User: I have an antibody Fv and a target, and I want to learn what makes one design better than another. These are the sequences, numbered sequentially along each chain.
Target, Stork_head domain-containing protein from Cyclophyllidea: MRLEEVIFQVICQVNMLEPTCSESRLYGHLANIYAEMQSHLPPRQSVYAAISALIKSGLIYYCGKSQQSHSELVVNDIEG
Starting antibody, heavy then light: VH: DVQLQESGPSLVKPSQTLSLTCSVTGDPISIFSWSWIRKFPGNRLEYMGFVTKSGVTNYNPSLKSRISITRDTSKNQYYLDLNSVTTEDTATYYCANFQLEYWGQGTLVTVSA VL: DIVLTQSPATLSVTPGNSVSLSCRASQSVDDALHWYQQKSHESPRLLIKYADELESGIPSRFSGSGSGTDFTLSINSVETEDFGMYFCQQSSRKPWTFGGGTKLEIK

Folding the sequences together gives this model.
């Protein structure tokens, strides 16, 4: 599974229970997923690139509640 | 917030099994992965291994034949068993989350005849 | 296993001065290098994750830099509460490993 798909699924799962997905929440879940696969967690740069790609494609966006970081991620309400 | 606390015996005899419990509060252990680390006399730290939310384990190869990490999600606890200990296993043992952000207070285990 | 070599082993500093602690990896760990502080009778405390990301609640006088094999922890204007042991840790390749530590002590 591509990193972009993994990240999107995590944000979707978190957004089912919480209005936004913090960077801390995202990394916590990514760490679990990669631990399950007996794999190393991807470099932070690769994660940022994947998030950027998801935003560019319109699947997620930053919530403006945190001025410092755009660390709050939200799945766009697009057709299911 | 997540809090972790180690418990277990402080003295174990050589050739016995060292068994420790980590009690977790704040988050269910069933949603994250959890680690054991130890610190030897002389300030050397060793990552021992982890257990995942689904019960999959990964152990430091230096310990592979002797280590077992298990969990009980109903008690929100996970465990370390280290078999066939020697005096070389005397250390302070820590439990922590997978990313080593939250650590227990540590428990000193001495292996002595 | 990836070996992390920390230098110096002991660093004496007068409070108010700035210091830099070195961690060198035997092979690239990309950005998966983290810094911990451990004071006497305490558990390790995460300071910096992924080379340069300051952990929440850690004073801004702490900073990290580097990538690949060479990493630095910097403390601007050392305070008396900063004395203790500092460890680097890599999470790039299993088994995860720690450096041997740098003791920061009052000059």
Where does the antibody sit?

Reply: The heavy chain covers a helical stretch of the target. Heavy F32 lies against target G28, H29 and N32, heavy S33 hydrogen-bonds to target N32, and heavy T52 and S54 hydrogen-bond to target E36. Heavy F50 and F98 cover target alanines, A35 above all. The light chain reaches a neighboring patch: light D31 touches target P43, light Y50 and E53 meet target R44, and light S92 and K94 meet target H40. Structures and outcomes here are all computed, taken from a model's interface score, and none is a measurement of binding.

User: Start with heavy S33→I, heavy S54→I, light K49→R and light S92→A, made together.

Reply: This design is expected to be a weaker binder, so the parent sequence stays. Heavy S33 (CDR-H1) and S54 (CDR-H2) each use both side chain and backbone to hydrogen-bond, to target N32 and E36. Isoleucine's side chain can't hydrogen-bond, which probably costs something at both places. Light K49 only grazes target R44, and light S92 holds target H40 through its backbone. The model finds no reliable placement for this design, so its new contacts can't be read, and the blame can't be divided.

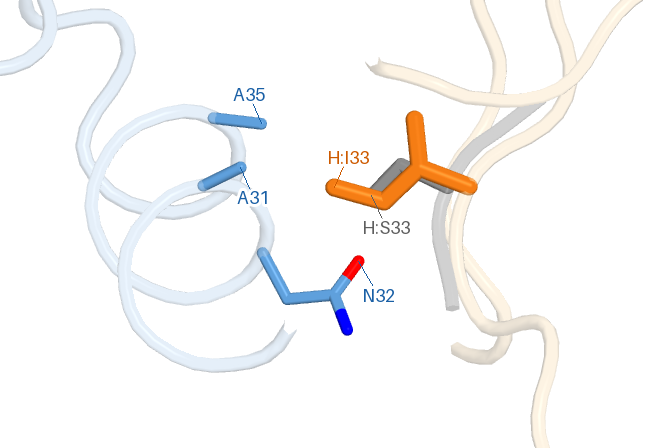
Heavy S33→I near target A31, N32 and A35, with the old side chain gray, the new one orange and the target blue, laid onto the earlier design's pose. Throughout, dashed lines are the polar contacts of just the one model drawn; the discussion ignores those that don't recur across predictions.

User: What about heavy V56→K with light K49→W and light Y50→T?

Reply: It is computed to be unfavorable, and the parent sequence is kept. Heavy V56 (CDR-H2) makes only marginal contact with target E36 and Q38, and light K49, a framework residue, is similarly peripheral to target R44. Light Y50 (CDR-L2) has more to lose, since its ring rests on target R44. Threonine is smaller and has no ring, a possible reason for the drop, though the three replacements aren't separated.

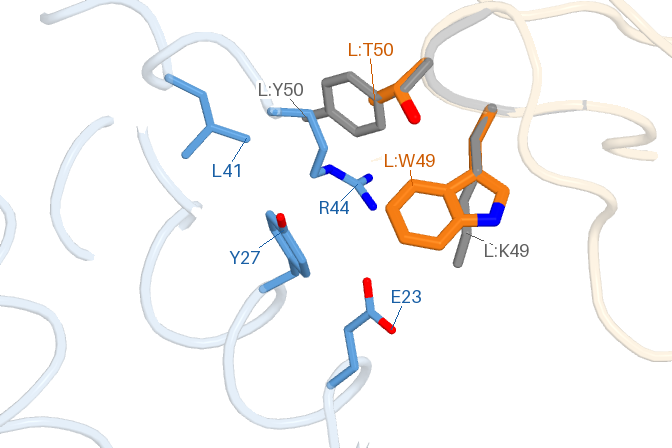
Light K49→W and Y50→T beside target E23, Y27, L41 and R44, laid onto the earlier design's pose.

User: Now heavy T57→R, heavy N58→K, light D31→E and light Y50→L.

Reply: Again a weaker binder is predicted, and nothing carries forward. Heavy N58 (CDR-H2) hydrogen-bonds to target Q38, with heavy T57 just within reach of the same residue. Light D31 (CDR-L1) touches target P43, and light Y50 covers target R44. Leucine lacks tyrosine's aromatic ring, which may matter next to an arginine. Light D31→E keeps the negative charge but lengthens the side chain, and its own effect is hidden by the others.

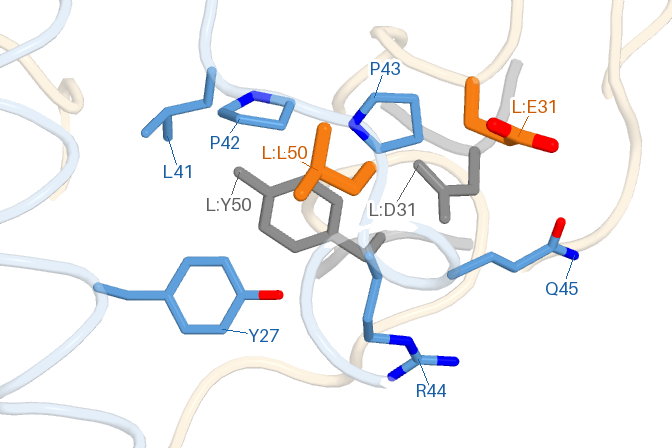
Light D31→E and Y50→L near target P42, P43 and R44.

User: Try heavy S33→N, heavy K53→E, heavy S54→V and light D31→L.

Reply: The prediction is unfavorable, so the parent sequence stands. Heavy K53 (CDR-H2) hydrogen-bonds to target E36 through its backbone. Glutamate there would put a negative side chain near a negative target residue, a likely source of repulsion. Heavy S54→V also removes a hydroxyl that bonds to target E36. Asparagine at heavy 33 is still polar but bulkier than serine, and the combined design can't say how much that matters.

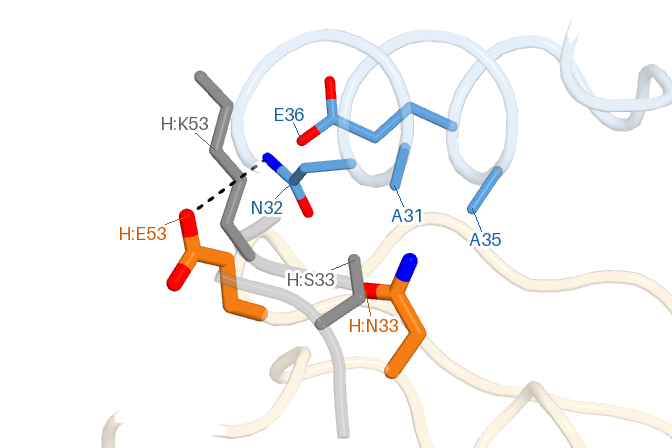
Heavy S33→N and K53→E facing target A31, N32, A35 and E36.

User: Heavy F32→I, heavy F98→Q and light D31→Q?

Reply: Weaker, by prediction, and all three are dropped. Heavy F32 lies along target G28, H29 and N32, while heavy F98 (CDR-H3) sits against target A31 and A35. Putting polar glutamine where phenylalanine meets two alanines probably wastes a greasy contact. Light D31→Q also removes a negative charge, so the result belongs to the set rather than to any one member.

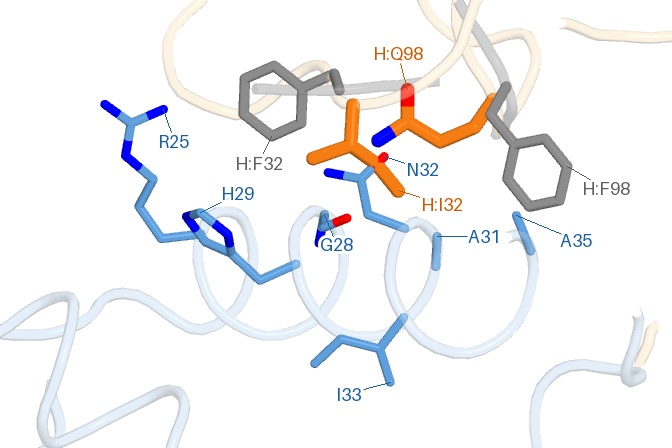
Heavy F32→I and F98→Q near target G28, H29, A31 and A35, laid onto the earlier design's pose.

User: Then heavy F32→E, heavy K53→E and light D30→E.

Reply: This one is also computed to be unfavorable, leaving the parent sequence in place. It adds negative charge at three positions. The heavy 53 replacement is the most suspect, because target E36 is close by and also negative. Heavy F32→E gives up an aromatic surface as well. Light D30 (CDR-L1) has no lasting contact with the target, so its replacement is hard to judge.

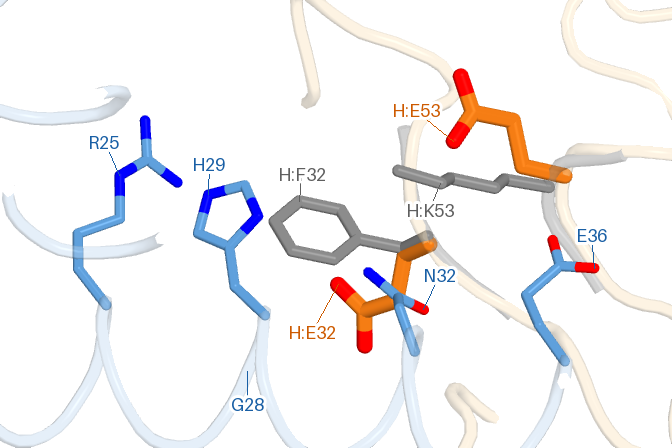
Heavy F32→E and K53→E near target G28, H29, N32 and E36, laid onto the earlier design's pose.

User: Next, heavy S54→N, light D31→S, light Y50→V and light E53→P.

Reply: A weaker binder is expected, and the parent sequence remains. Light E53 (CDR-L2) forms a salt bridge with target R44, although it also sits near target E23, which shares its negative charge. Proline has no charge to offer R44, so that salt bridge must go. Three other contact residues change at the same time, so the loss can't be pinned on proline.

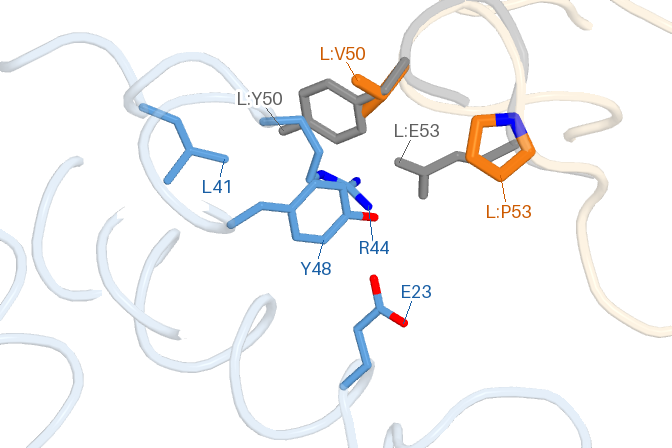
Light Y50→V and E53→P around target E23, L41, R44 and Y48, laid onto the earlier design's pose.

User: How do heavy F32→L, heavy V56→A and light K94→V do?

Reply: They are predicted to make binding weaker, and none is kept. Leucine at heavy 32 is still hydrophobic but has no ring to lay against target G28, H29 and N32. Heavy V56→A trims a residue that was only at the edge of contact. Light K94 (CDR-L3) lies against target H40, and valine is shorter and uncharged. The aromatic loss is a plausible factor, not an isolated one.

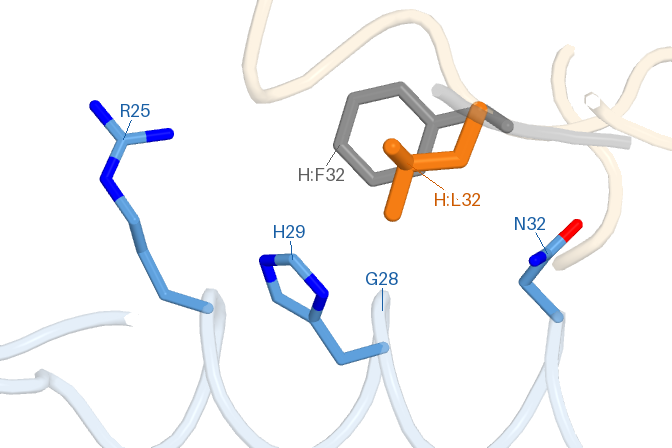
Heavy F32→L beside target R25, G28, H29 and N32.

User: Heavy S54→R, light D30→P and light Y50→W?

Reply: Computed to be unfavorable, so the parent sequence carries on. Tryptophan keeps an aromatic ring at light 50, over target R44, yet the design still falls. Arginine could in principle attract target E36, but it is far larger than the serine that already bonds there, and size may be the trouble. The contacts don't settle which replacement is responsible.

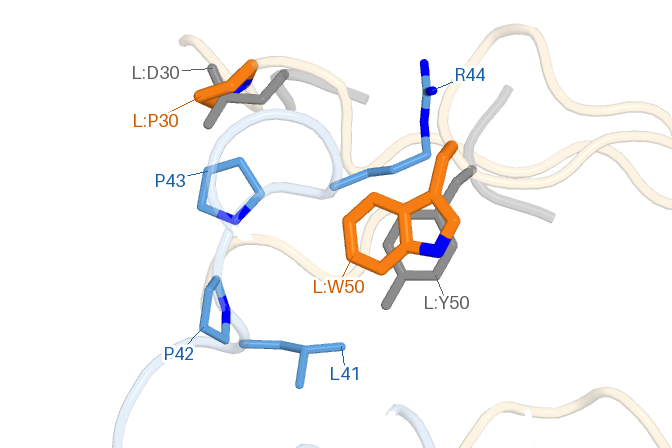
Light D30→P and Y50→W near target L41, P42, P43 and R44.

User: And heavy T57→L, light D31→S and light K94→L?

Reply: This design too is expected to be a weaker binder, and the parent sequence is unchanged. Light D31→S swaps a negative side chain for a small neutral one beside target P43, in a patch that also holds the positive R44. Losing that charge may hurt. Light K94→L replaces a charged chain with a greasy one at target H40, and heavy T57 was only skimming target Q38.

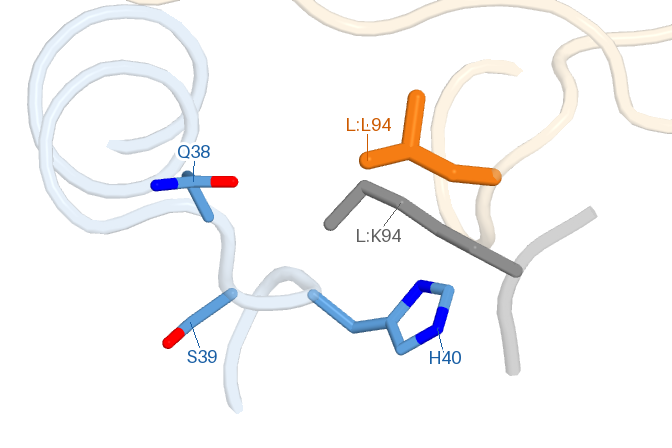
Light K94→L beside target Q38, S39 and H40.

User: Take heavy F32→N by itself.

Reply: On its own it is predicted to weaken binding, and heavy F32 stays. With a single replacement, the effect can be assigned: in this parent sequence, asparagine is a poorer choice than phenylalanine. The likely reason is the loss of a broad aromatic surface against target G28, H29 and N32.

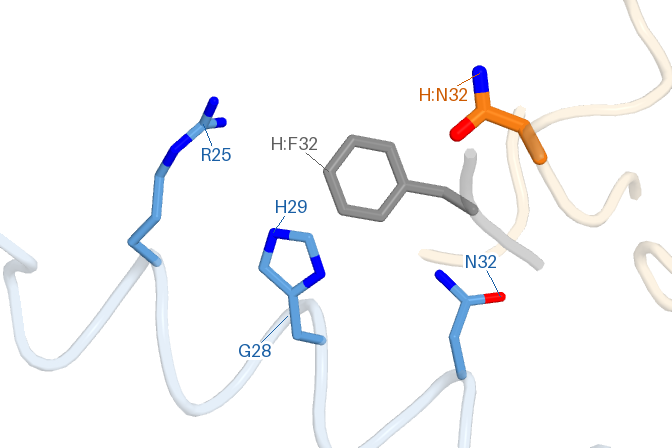
Heavy F32→N near target R25, G28, H29 and N32.

User: Now heavy F32→N with light D30→S and light K49→W.

Reply: This combination is computed to be favorable, and all three replacements join the parent sequence. Heavy N32 now has only slight contact with target N32, and light S30, like D30 before it, has no steady partner. Light W49 is what changes most: where lysine grazed target R44, tryptophan lies against target Y27, H40, L41 and R44. Its large aromatic surface may repay what heavy F32 gave up. Light Y50 also reaches target H40 and P42, while light D31 lets go of target P43 and light S92 of H40. Heavy F32→N fails alone, so the gain needs its companions, but which of them is not shown.

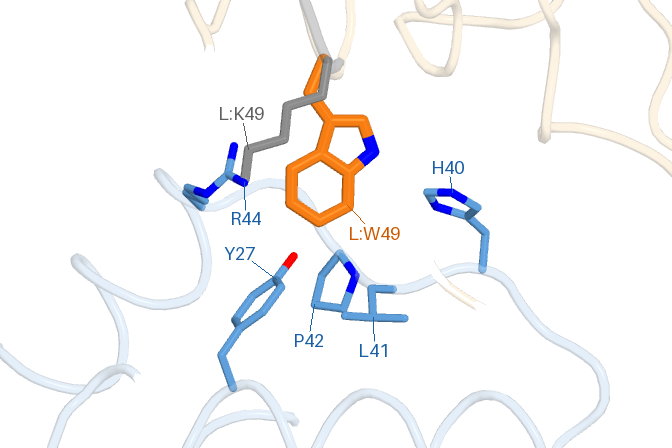
Light K49→W near target Y27, H40, L41, P42 and R44, with the old binder laid onto the new pose.

User: From there, light K94→T alone?

Reply: It is predicted to be a stronger binder, and light T94 is kept. The contacts don't explain this well. In the parent sequence, light K94 hydrogen-bonds to target Q38, including its backbone, and threonine has no steady contact at all. Elsewhere, heavy I31 gains contact with target R25, G28 and H29, while heavy S33 and K53 lose backbone bonds to target N32 and E36. The replacement stands alone, so the gain is its own even if the cause is unclear.

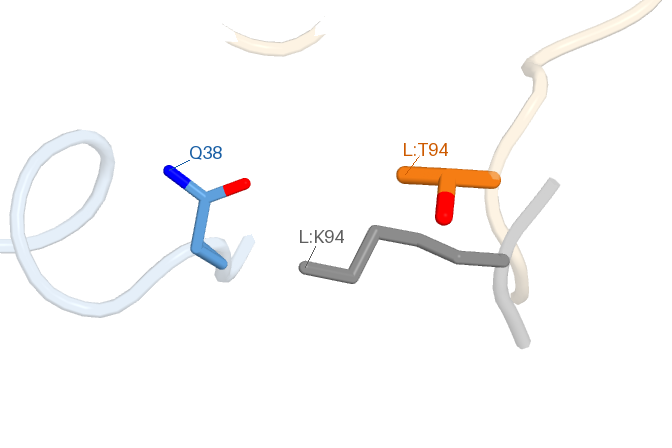
Light K94→T beside target Q38.

User: Next, heavy V56→K, heavy F98→L, light Y50→T and light E53→K.

Reply: Binding is expected to be stronger, and all four replacements carry forward. Light K53 now forms a salt bridge with target E23, where glutamate had been bonding to the target around R44 and Q45. Opposite charges facing each other there are a reasonable source of the gain. Light T50 hydrogen-bonds to target R44, heavy K56 bonds to the backbone of target E36, and heavy L98 keeps hydrophobic contact with target A31 and A35. The whole pose shifts, so no single replacement earns the credit.

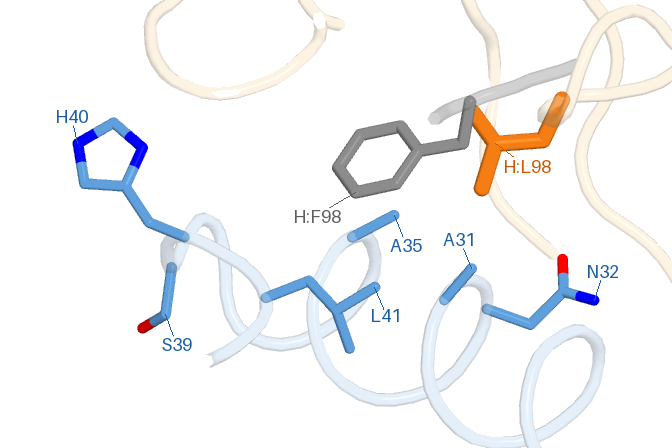
Heavy F98→L near target A31, N32, A35, H40 and L41.

User: Light S91→N alone?

Reply: It comes out about level, so the parent sequence keeps light S91. That CDR-L3 serine has no steady contact with the target, and asparagine only just meets target L41. So slight a contact, between a polar side chain and a greasy one, would be expected to change little.

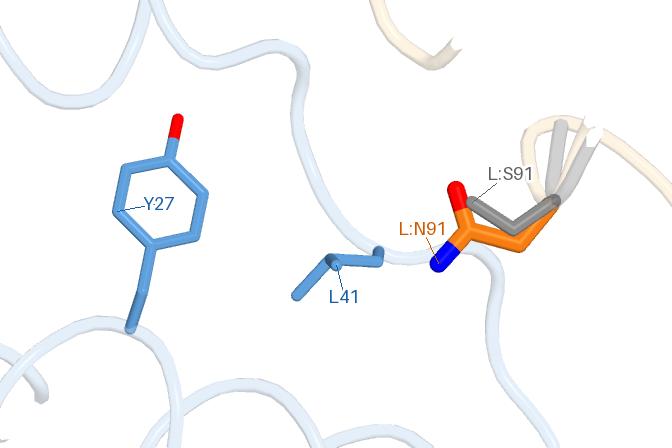
Light S91→N near target Y27 and L41.

User: Heavy T52→G, light D31→T, light W49→G and light K53→L?

Reply: This is predicted to be a far weaker binder, and the parent sequence stands. Every replacement strikes a working contact. Heavy T52 hydrogen-bonds to target E36, light D31 bonds to the backbone of target R44 and Q45, light W49 covers target S24 and Y27, and light K53 pairs with target E23. Glycine and leucine can't supply the lost surface or charge, which fits the size of the fall, though the shares remain unknown.

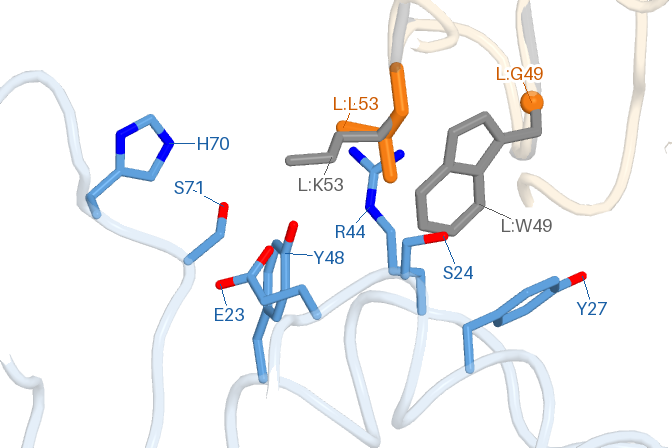
Light W49→G and K53→L near target E23, S24, Y27 and R44, laid onto the earlier design's pose.

User: What of heavy S54→T, heavy T57→Q, heavy L98→G and light R93→K?

Reply: No real change is predicted, and the parent sequence is retained. The pose shifts and contacts are traded. Heavy T54 no longer holds target E36, and heavy G98 swaps leucine's contacts for a backbone bond to target N32. In return, heavy K53 reaches target Q13 and heavy Q99 reaches H29. Light K93 rests against target H40 as R93 did, perhaps because both are long and positive. Gains and losses may simply offset each other.

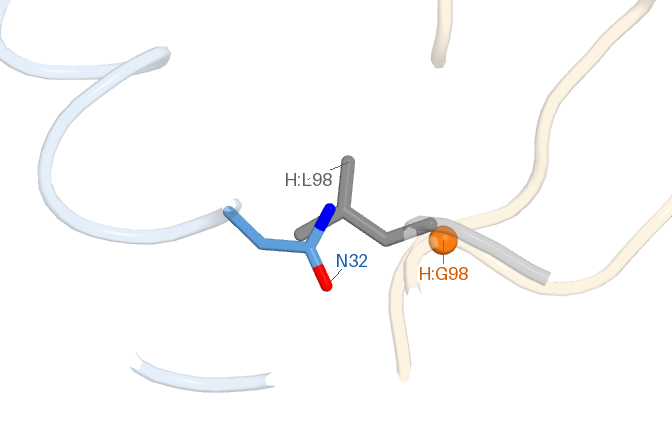
Heavy L98→G near target N32, with the old binder laid onto the new pose.

User: And heavy N32→I, light D31→N and light W49→K?

Reply: A far weaker binder is expected, so none is adopted. Heavy N32 hydrogen-bonds to target N32, which isoleucine's side chain can't do. Light D31→N removes a negative charge close to target R44, and light W49→K strips away the aromatic surface on target S24 and Y27. Any of these could contribute, and the design doesn't separate them.

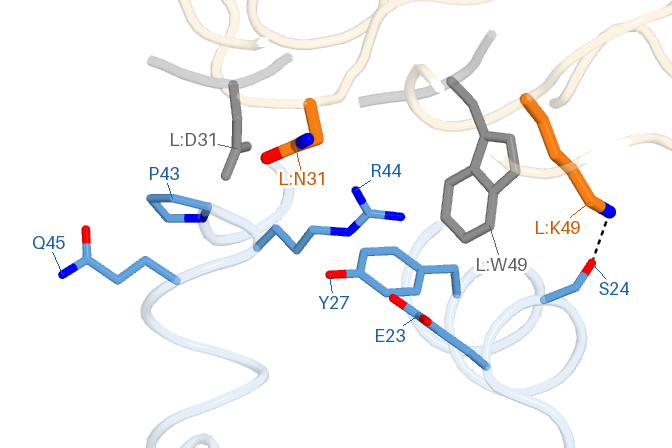
Light D31→N and W49→K near target S24, Y27, P43, R44 and Q45.

User: Which design is the best overall?

Reply: The one carrying heavy F32→N, V56→K and F98→L, and light D30→S, K49→W, Y50→T, E53→K and K94→T. It is computed to be far more favorable than the starting antibody, with moderate confidence in its predicted interface.
Best design, heavy then light: VH: DVQLQESGPSLVKPSQTLSLTCSVTGDPISINSWSWIRKFPGNRLEYMGFVTKSGKTNYNPSLKSRISITRDTSKNQYYLDLNSVTTEDTATYYCANLQLEYWGQGTLVTVSA VL: DIVLTQSPATLSVTPGNSVSLSCRASQSVSDALHWYQQKSHESPRLLIWTADKLESGIPSRFSGSGSGTDFTLSINSVETEDFGMYFCQQSSRTPWTFGGGTKLEIK

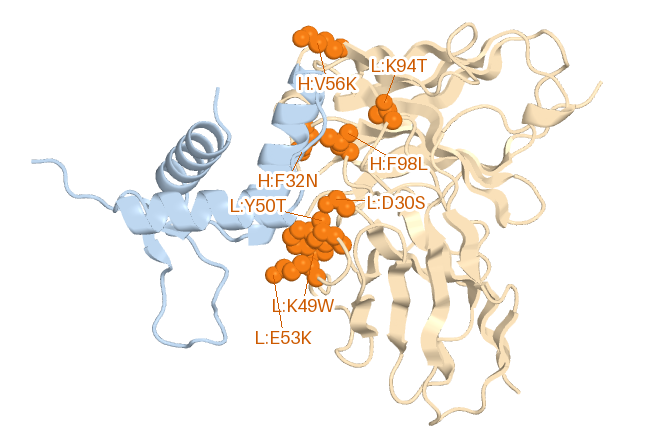
The whole final complex, target pale blue and binder pale orange, with the side chains that differ from the start as orange spheres.

User: So what does this target want from a binder?

Reply: On the heavy chain, the predictions favor small hydroxyl side chains at S33, T52 and S54, bonding to target N32 and E36. Bulkier or greasy replacements at 33 and 54 fall in company, though S54→T sits in a design that comes out level. Glutamate at heavy 53, near target E36, is best avoided. Heavy 98 suits a hydrophobic side chain against target A31 and A35; glutamine appears in a weaker design, glycine in a level one. Heavy 32 depends on context: asparagine fails alone in the starting antibody but belongs to the best design.

On the light chain, the predictions favor aspartate at 31, near target R44. Every replacement there, even glutamate, sits in a weaker design, though never alone. They also favor tryptophan at 49 over target S24 and Y27, and lysine at 53 facing target E23. Threonine at 50 and tryptophan at 49 also appear together in an early weaker design, so both seem to need the right neighbors. At 94, threonine beats lysine on its own, for reasons the contacts leave open. The broad lesson is to match charge to target E23, E36 and R44, keep greasy surface on the alanines, and judge each replacement within its own parent sequence.